Student: How does a binder grip a surface where a few oily side chains sit among many charged ones, mostly acidic? That is the problem posed by this site on a type II toxin-antitoxin system RelE/ParE family toxin from Meiothermus.

The target is: MRIRIPPGVRQQIESAILSQPSADASHRLRRLLNRTFREIELFPESGRKHNRHREDMRVVLVGNYRLLYLVDVEADEVILVSFVFAGLPGDALD

The starting nanobody is: QVKLEESGGGSVQTGGSLRLTCAASGRTSSIYFMGWFRQAPGKEREFVSGIRWSDGITGYADSVKGRFTISRDNAKNTVDLQMNSLKPEDTAIYYCAAKSSARYSAYLSSMDYWGQGTQVTVSS

In silico complex, binder last:
Amino acid sequence: MRIRIPPGVRQQIESAILSQPSADASHRLRRLLNRTFREIELFPESGRKHNRHREDMRVVLVGNYRLLYLVDVEADEVILVSFVFAGLPGDALD
Amino acid sequence: QVKLEESGGGSVQTGGSLRLTCAASGRTSSIYFMGWFRQAPGKEREFVSGIRWSDGITGYADSVKGRFTISRDNAKNTVDLQMNSLKPEDTAIYYCAAKSSARYSAYLSSMDYWGQGTQVTVSS
Repeated sequence: MRIRIPPGVRQQIESAILSQPSADASHRLRRLLNRTFREIELFPESGRKHNRHREDMRVVLVGNYRLLYLVDVEADEVILVSFVFAGLPGDALD
Repeated sequence: QVKLEESGGGSVQTGGSLRLTCAASGRTSSIYFMGWFRQAPGKEREFVSGIRWSDGITGYADSVKGRFTISRDNAKNTVDLQMNSLKPEDTAIYYCAAKSSARYSAYLSSMDYWGQGTQVTVSS
């Protein structure tokens, strides 16, 4: 599936990369993101199911960030929904 | 056209290991993907792991990364799932699946062939 990155999510990703404490940390986050995107393109169901009222919603961890995405089987695409730091309220997993 | 037969299921305690095997027979030259899905009681069938047949590229559900390893044997047309550090939440029926269509992505509704399933039970 192709990955679609809405402008708002692209800004979240760019902001996260720019906020890293060093250039090395920025490069590591970029590499993790690229690896995650390739895996989602081939195996879009690799992320954990997220949000009980949206069965096509998935989440995967990318370093200290949570990547939320939708799988649209009909359109053959993955739509990124958010990219946020994993320390937010409600992020504590069992 | 393609038949899938699973083996290796069973019961283990938390932290234990199991190895599942799926053997493909019939028109195996048409396979683009083989992999594993699982279904726990009262839940939907979910992706566990898969391997693209042409180049051996693998993928894993986030919940099993670092604990499960998928491998293939092209000569035997088999796919193995090595499951380590098993947890009670890994308890499910494990299904082998294969895809014969050339579509790039492999996911639940894209699978063409299914095995009968094998039970894996992890006790605390």

Tutor: Every structure and binding outcome here is computed, not measured. Numbering runs sequentially along each chain, with no antibody scheme.

The target's Leu42, Phe43 and Pro44 form a nonpolar patch flanked by Glu39, Glu41 and Glu45. The binder covers it with its CDR loops and framework Phe47, while its Glu44, Asp62 and Lys65 form salt bridges to target Lys49, Arg48 and Glu39, respectively. This nanobody is our initial baseline.

Student: Does p.Tyr107Ile push the binder's predicted affinity up or down?

Tutor: Down, sharply. Tyr107 in CDR3 rests against target Met1, Pro44, Glu45 and Val73, and the variant has no reliable docking position. With these neighbours, a smaller side chain may not make up for the ring. The baseline stays.

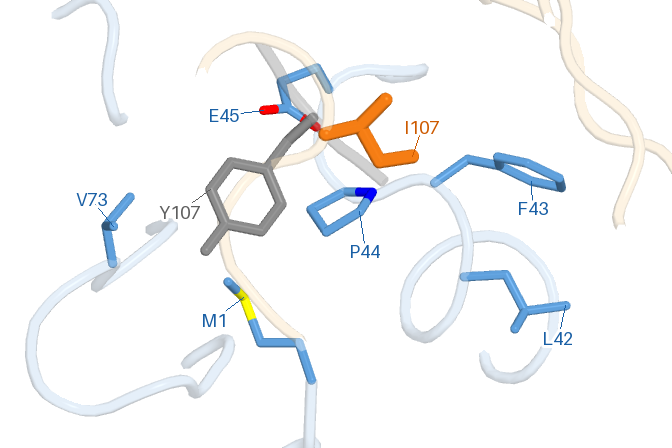
The p.Tyr107Ile mutation near target Met1, Pro44, Glu45 and Val73, with the old side chain gray, the new one orange and target residues blue. Dashes in these pictures mark polar contacts in a single prediction; the text follows the consensus of the predictions, so the two can differ.

Student: What would you expect p.Phe33Ser to do to binding strength?

Tutor: Probably weaken it. Phe33 in CDR1 lies against target Phe43. The variant's placement is uncertain, but small, polar serine presumably gives that ring too little nonpolar cover. We keep the baseline.

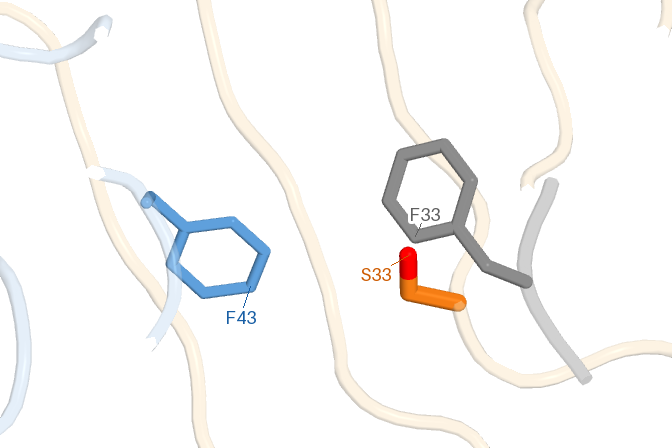
The p.Phe33Ser mutation beside target Phe43.

Student: Does p.Gly50Asp improve or worsen modelled binding?

Tutor: It worsens it greatly, so it is dropped. Gly50 in CDR2 just grazes target Phe43, and the variant finds no convincing fit. I infer that there is little room for a side chain, particularly a charged one.

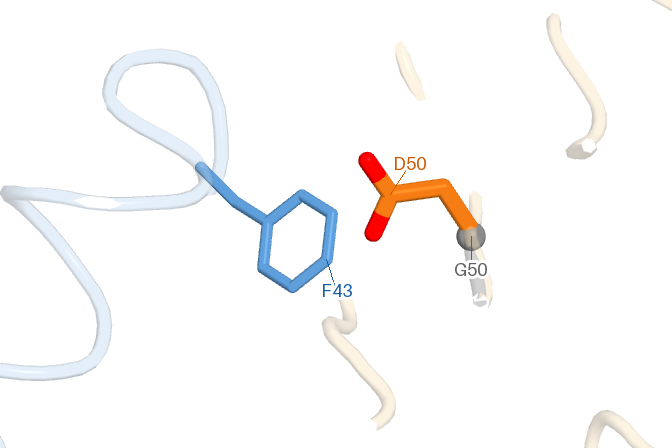
The p.Gly50Asp variant laid onto the baseline pose, beside target Phe43.

Student: Is the predicted effect of p.Arg52Phe + p.Gly59Ser + p.Ala106Phe on affinity positive, negative or null?

Tutor: Strongly negative, and all are discarded. In the baseline, CDR2's Arg52 leans on target Leu42 and Gly59 skims Phe43. CDR3's Ala106 touches that same ring and makes a backbone hydrogen bond with target Leu42. No dependable complex emerges. Crowding is plausible, but no single mutation can be blamed.

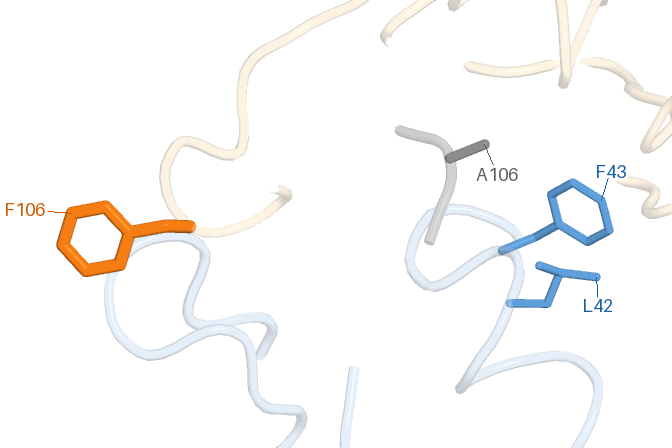
The p.Ala106Phe mutation laid onto the baseline pose, near target Leu42 and Phe43.

Student: Is the p.Tyr104Asp design predicted to bind more strongly?

Tutor: No, far more weakly, and the baseline holds. Tyr104 in CDR3 sits against target Glu41 and Leu42. The variant cannot be placed with confidence; perhaps the acidic surroundings repel the aspartate.

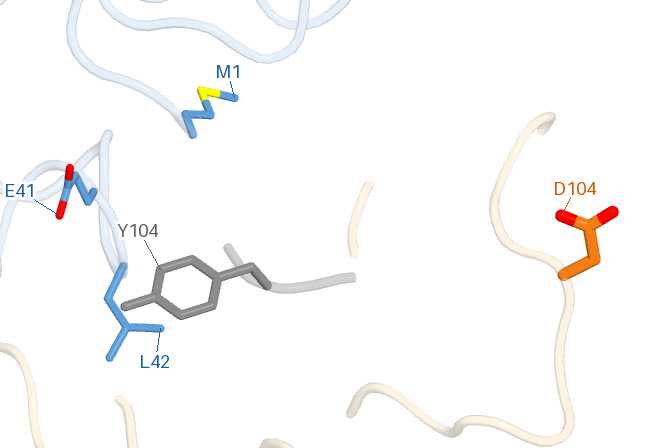
The p.Tyr104Asp variant laid onto the baseline pose, near target Met1, Glu41 and Leu42.

Student: Which way does p.Ser109Tyr move the computed affinity?

Tutor: Far down, so serine stays. Ser109 in CDR3 only brushes target Val73, and the variant has no settled orientation. So light a contact doesn't explain the loss, though the ring might disturb the loop.

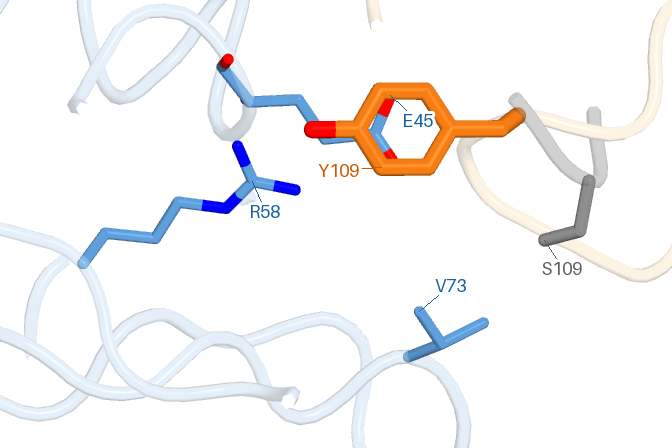
The p.Ser109Tyr variant laid onto the baseline pose, near target Glu45, Arg58 and Val73.

Student: What should p.Gly50Val do to binding, if anything?

Tutor: It is expected to weaken it severely. Valine is chemically suited to target Phe43, which the glycine grazes, yet no credible complex forms. That suggests a problem of size more than charge. The baseline is unchanged.

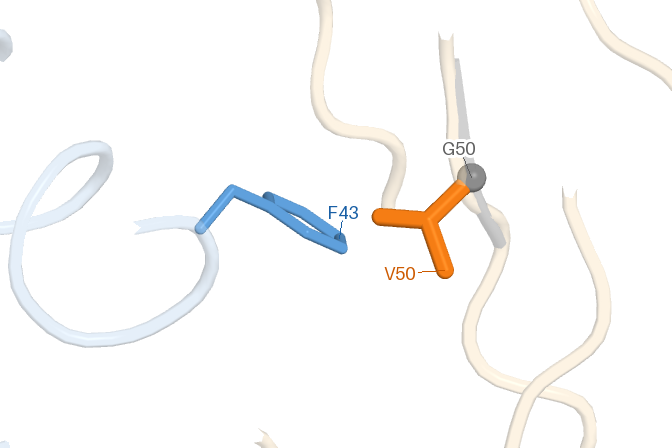
The p.Gly50Val variant laid onto the baseline pose, next to target Phe43.

Student: Is modelled binding better or worse with p.Gly50Asn?

Tutor: Much worse, again without a trustworthy docking position. Acidic, nonpolar and neutral polar replacements all fare badly, so the binder probably needs glycine's tiny size or backbone freedom beside target Phe43. Glycine stays.

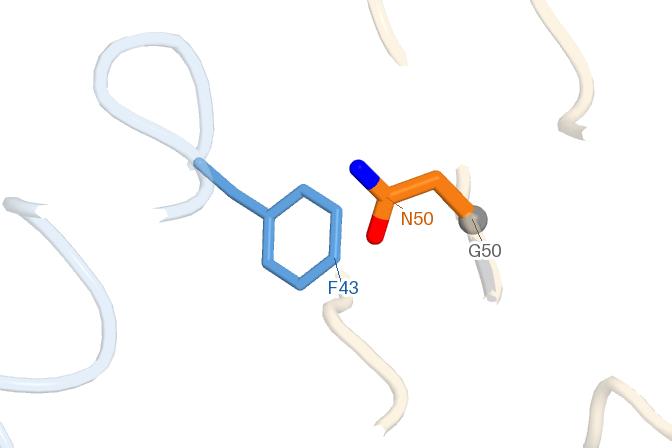
The p.Gly50Asn variant laid onto the baseline pose, facing target Phe43.

Student: Does p.Gly59Leu + p.Tyr104Trp + p.Tyr107His have a positive, negative or null effect?

Tutor: A large negative one, in the prediction. The design adds bulk near target Phe43 and swaps the rings that meet target Glu41 and Leu42 on one side and Pro44 and Val73 on the other. Its binding mode is unresolved and the causes are inseparable. None is kept.

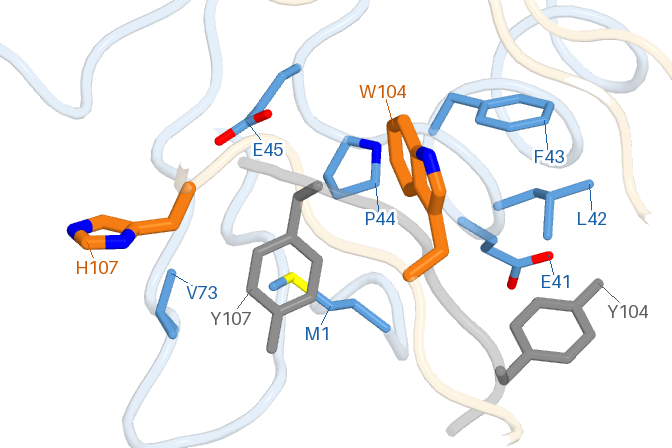
The p.Tyr104Trp and p.Tyr107His mutations laid onto the baseline pose, near target Met1, Glu41 through Glu45, and Val73.

Student: Is p.Arg52Lys + p.Ile57Val + p.Tyr107Leu predicted to bind more tightly?

Tutor: No, much more weakly, so we leave it. Arg52 and Ile57 in CDR2 both contact target Leu42, while Tyr107 covers target Pro44. Each replacement is smaller, and together they may thin the packing too much, but without a reliable structure that is a guess.

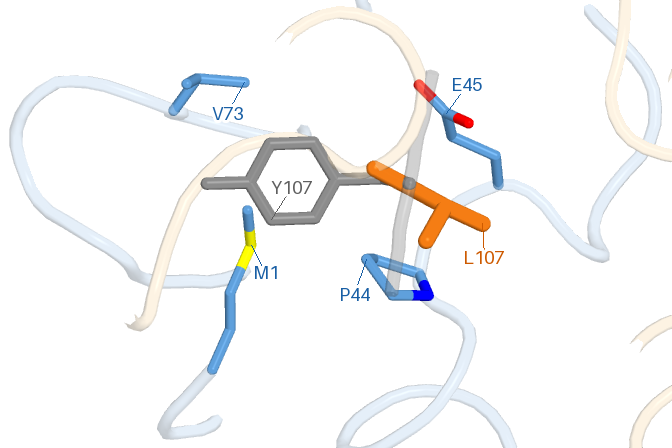
The p.Tyr107Leu mutation laid onto the baseline pose, near target Met1, Pro44, Glu45 and Val73.

Student: Does computed affinity rise or fall with p.Tyr104Phe + p.Tyr107Glu + p.Leu108Val?

Tutor: It falls steeply, and the baseline stands. Both tyrosines contact the target, and the backbone of Leu108 in CDR3 hydrogen-bonds to target Glu45. The variant has no clear placement. A new glutamate beside target Glu45 could be repelled, though that mutation isn't isolated.

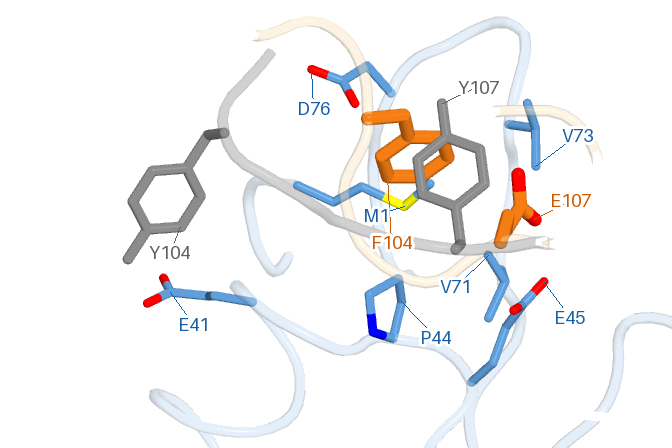
The p.Tyr107Glu and p.Tyr104Phe mutations laid onto the baseline pose, near target Glu41, Pro44, Glu45, Val73 and Asp76.

Student: What do you expect from p.Ile57Phe?

Tutor: It probably strengthens binding. Isoleucine reaches only target Leu42, whereas phenylalanine also lies along target Arg35, Arg38 and Glu39. The backbones of binder Thr58 and Tyr60 gain hydrogen bonds to target Arg35 and Glu39, respectively. The broad ring seems to exploit the carbon stems of those charged side chains and settle CDR2 against the helix. This becomes the baseline.

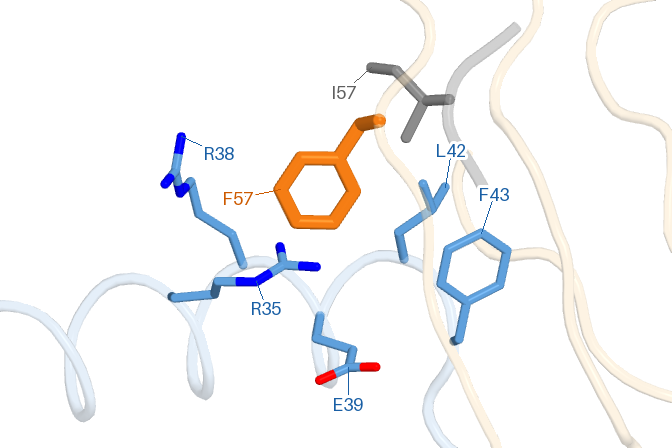
The p.Ile57Phe mutation near target Arg35, Arg38, Glu39, Leu42 and Phe43.

Student: Does p.Ile51Val + p.Phe57Arg + p.Leu108Asn improve or worsen predicted binding?

Tutor: It worsens it badly, leaving no dependable complex. Ile51 in CDR2 hardly reaches target Phe43, and Leu108 bonds to target Glu45 through its backbone. Losing the ring at 57 is the obvious suspect, but this design alone can't establish that. We retain the baseline.

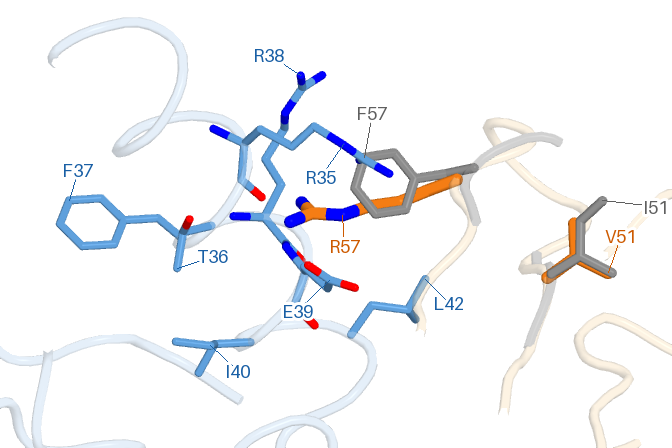
The p.Phe57Arg and p.Ile51Val mutations laid onto the baseline pose, near target Arg35 through Ile40 and Leu42.

Student: Is the computed effect of p.Phe57Arg alone positive, negative or null?

Tutor: Heavily negative, with the docking again uncertain, so this mutation suffices for a large loss. It presumably gives up the ring's packing and brings positive charge near target Arg35 and Arg38, despite the nearby Glu39. Phenylalanine stays.

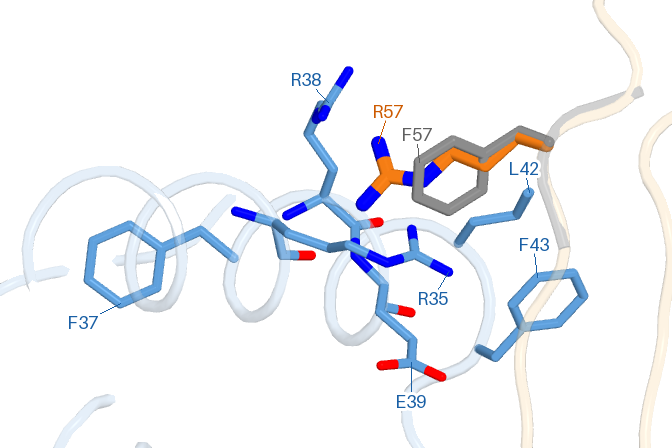
The p.Phe57Arg variant laid onto the baseline pose, near target Arg35, Arg38, Glu39 and Leu42.

Student: Is the p.Phe33Ile design predicted to bind more strongly?

Tutor: Yes, it appears to. Phenylalanine meets only target Phe43, while isoleucine nestles against both Leu42 and Phe43. Given the serine result, this position seems to need nonpolar bulk, with a branched shape fitting better than a ring. Ile33 joins Phe57 in the baseline.

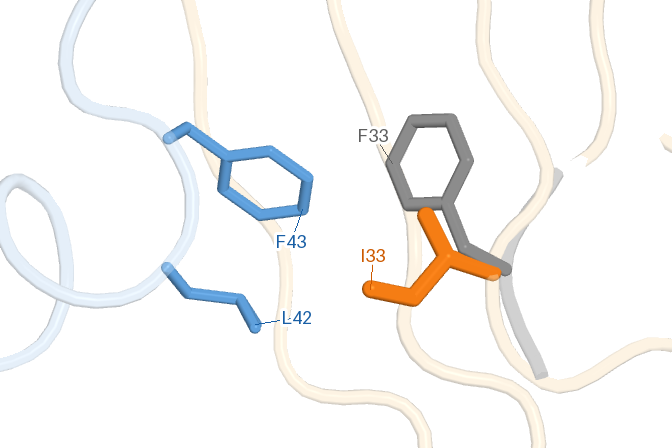
The p.Phe33Ile mutation beside target Leu42 and Phe43.

Student: Does p.Tyr104Arg + p.Ser105Leu + p.Tyr107Ile send predicted affinity up or down?

Tutor: Up, and all are carried forward. In the current baseline, Tyr104 has no consistent target contact. Arg104 lies against target Arg2 and Asp76 and hydrogen-bonds to the latter through its backbone, although being near Arg2 brings like charges together.

Ser105 touches target Leu42 and Pro44 and hydrogen-bonds to the backbones of Met1 and Glu41. Leu105 keeps the Pro44 contact and trades the rest for packing against target Asp76 and Glu77, plus a backbone hydrogen bond to Asp76. Ile107 loses target Met1 but keeps Pro44, Glu45 and Val73. Nearby, binder Arg103 gains a hydrogen bond to the backbone of target Val73, and binder Ala106 now presses against target Leu42.

CDR3 appears to reseat itself toward target Asp76, and no one mutation can take the credit. Since p.Tyr107Ile alone does so poorly in the starting nanobody, its effect seems to depend on the other changes around it.

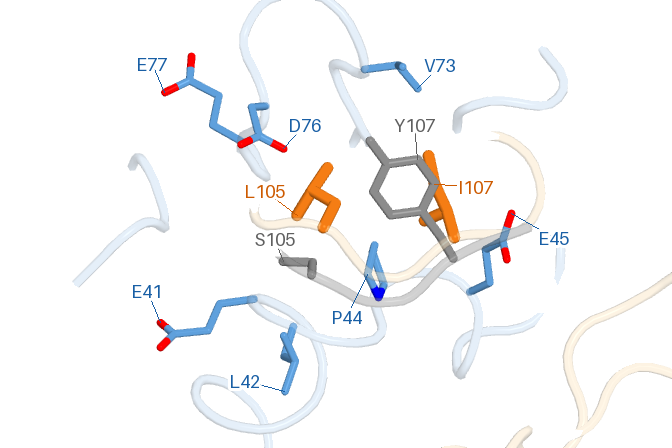
The p.Ser105Leu and p.Tyr107Ile mutations near target Glu41, Leu42, Pro44, Glu45, Val73, Asp76 and Glu77.

Student: What would you expect p.Leu108His to do to binding strength?

Tutor: Probably weaken it. Histidine keeps the backbone hydrogen bond to target Glu45 and adds a side-chain hydrogen bond and packing there. However, binder Arg103 loses its bond to target Val73, and binder Ala106 no longer presses against target Leu42. The local gain apparently costs more elsewhere in the loop, so leucine stays.

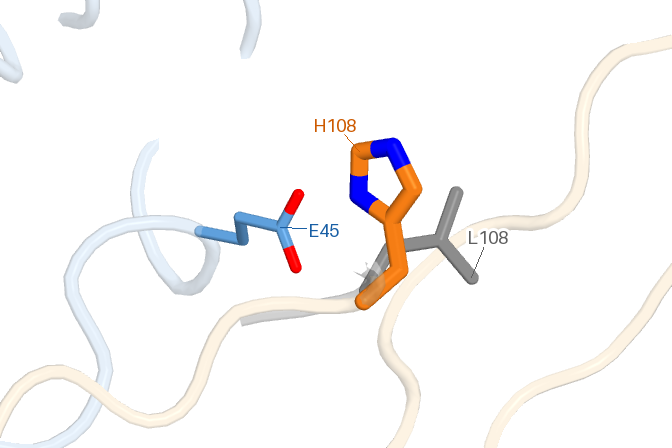
The p.Leu108His mutation beside target Glu45.

Student: Which design is best overall?

Tutor: The one with p.Phe33Ile + p.Ile57Phe + p.Tyr104Arg + p.Ser105Leu + p.Tyr107Ile. It is predicted to bind far better than the start, with a confidently modelled interface.

Its sequence is: QVKLEESGGGSVQTGGSLRLTCAASGRTSSIYIMGWFRQAPGKEREFVSGIRWSDGFTGYADSVKGRFTISRDNAKNTVDLQMNSLKPEDTAIYYCAAKSSARRLAILSSMDYWGQGTQVTVSS

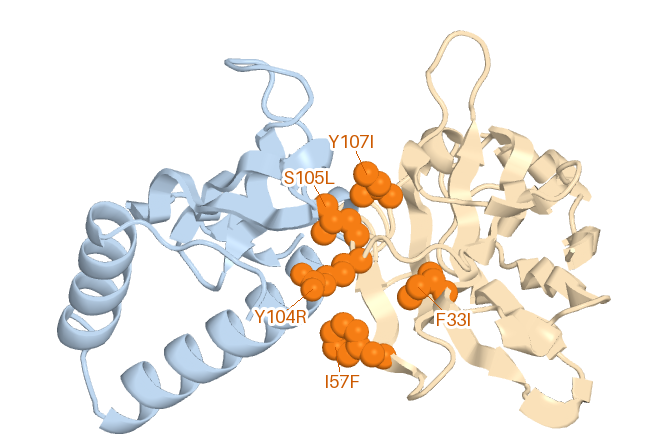
The whole final complex, with the target pale blue, the binder pale orange and the side chains that differ from the start as orange spheres.

Student: So what does this target want from a binder?

Tutor: The predictions favor close nonpolar cover of target Leu42 and Phe43, supplied by binder Ile33, Phe47 and Ala106, with Arg52 also against Leu42. They favor an aromatic ring at binder position 57, which in the final design meets target Arg38, Glu39 and Phe43. In CDR3, they favor Arg104, Leu105 and Ile107 as a set, spanning target Pro44, Val73 and Asp76.

Backbone hydrogen bonds from binder Tyr60, Asp62 and CDR3 secure the modelled interface, as do the framework salt bridges to target Glu39, Arg48 and Lys49, though those framework residues are never varied.

On the binder, the predictions argue against replacing Gly50, and against serine at 33, arginine at 57, aspartate at 104, tyrosine at 109 and isoleucine at 107 on its own. They also disfavor histidine at 108, where an extra hydrogen bond comes with lost contacts elsewhere in the loop.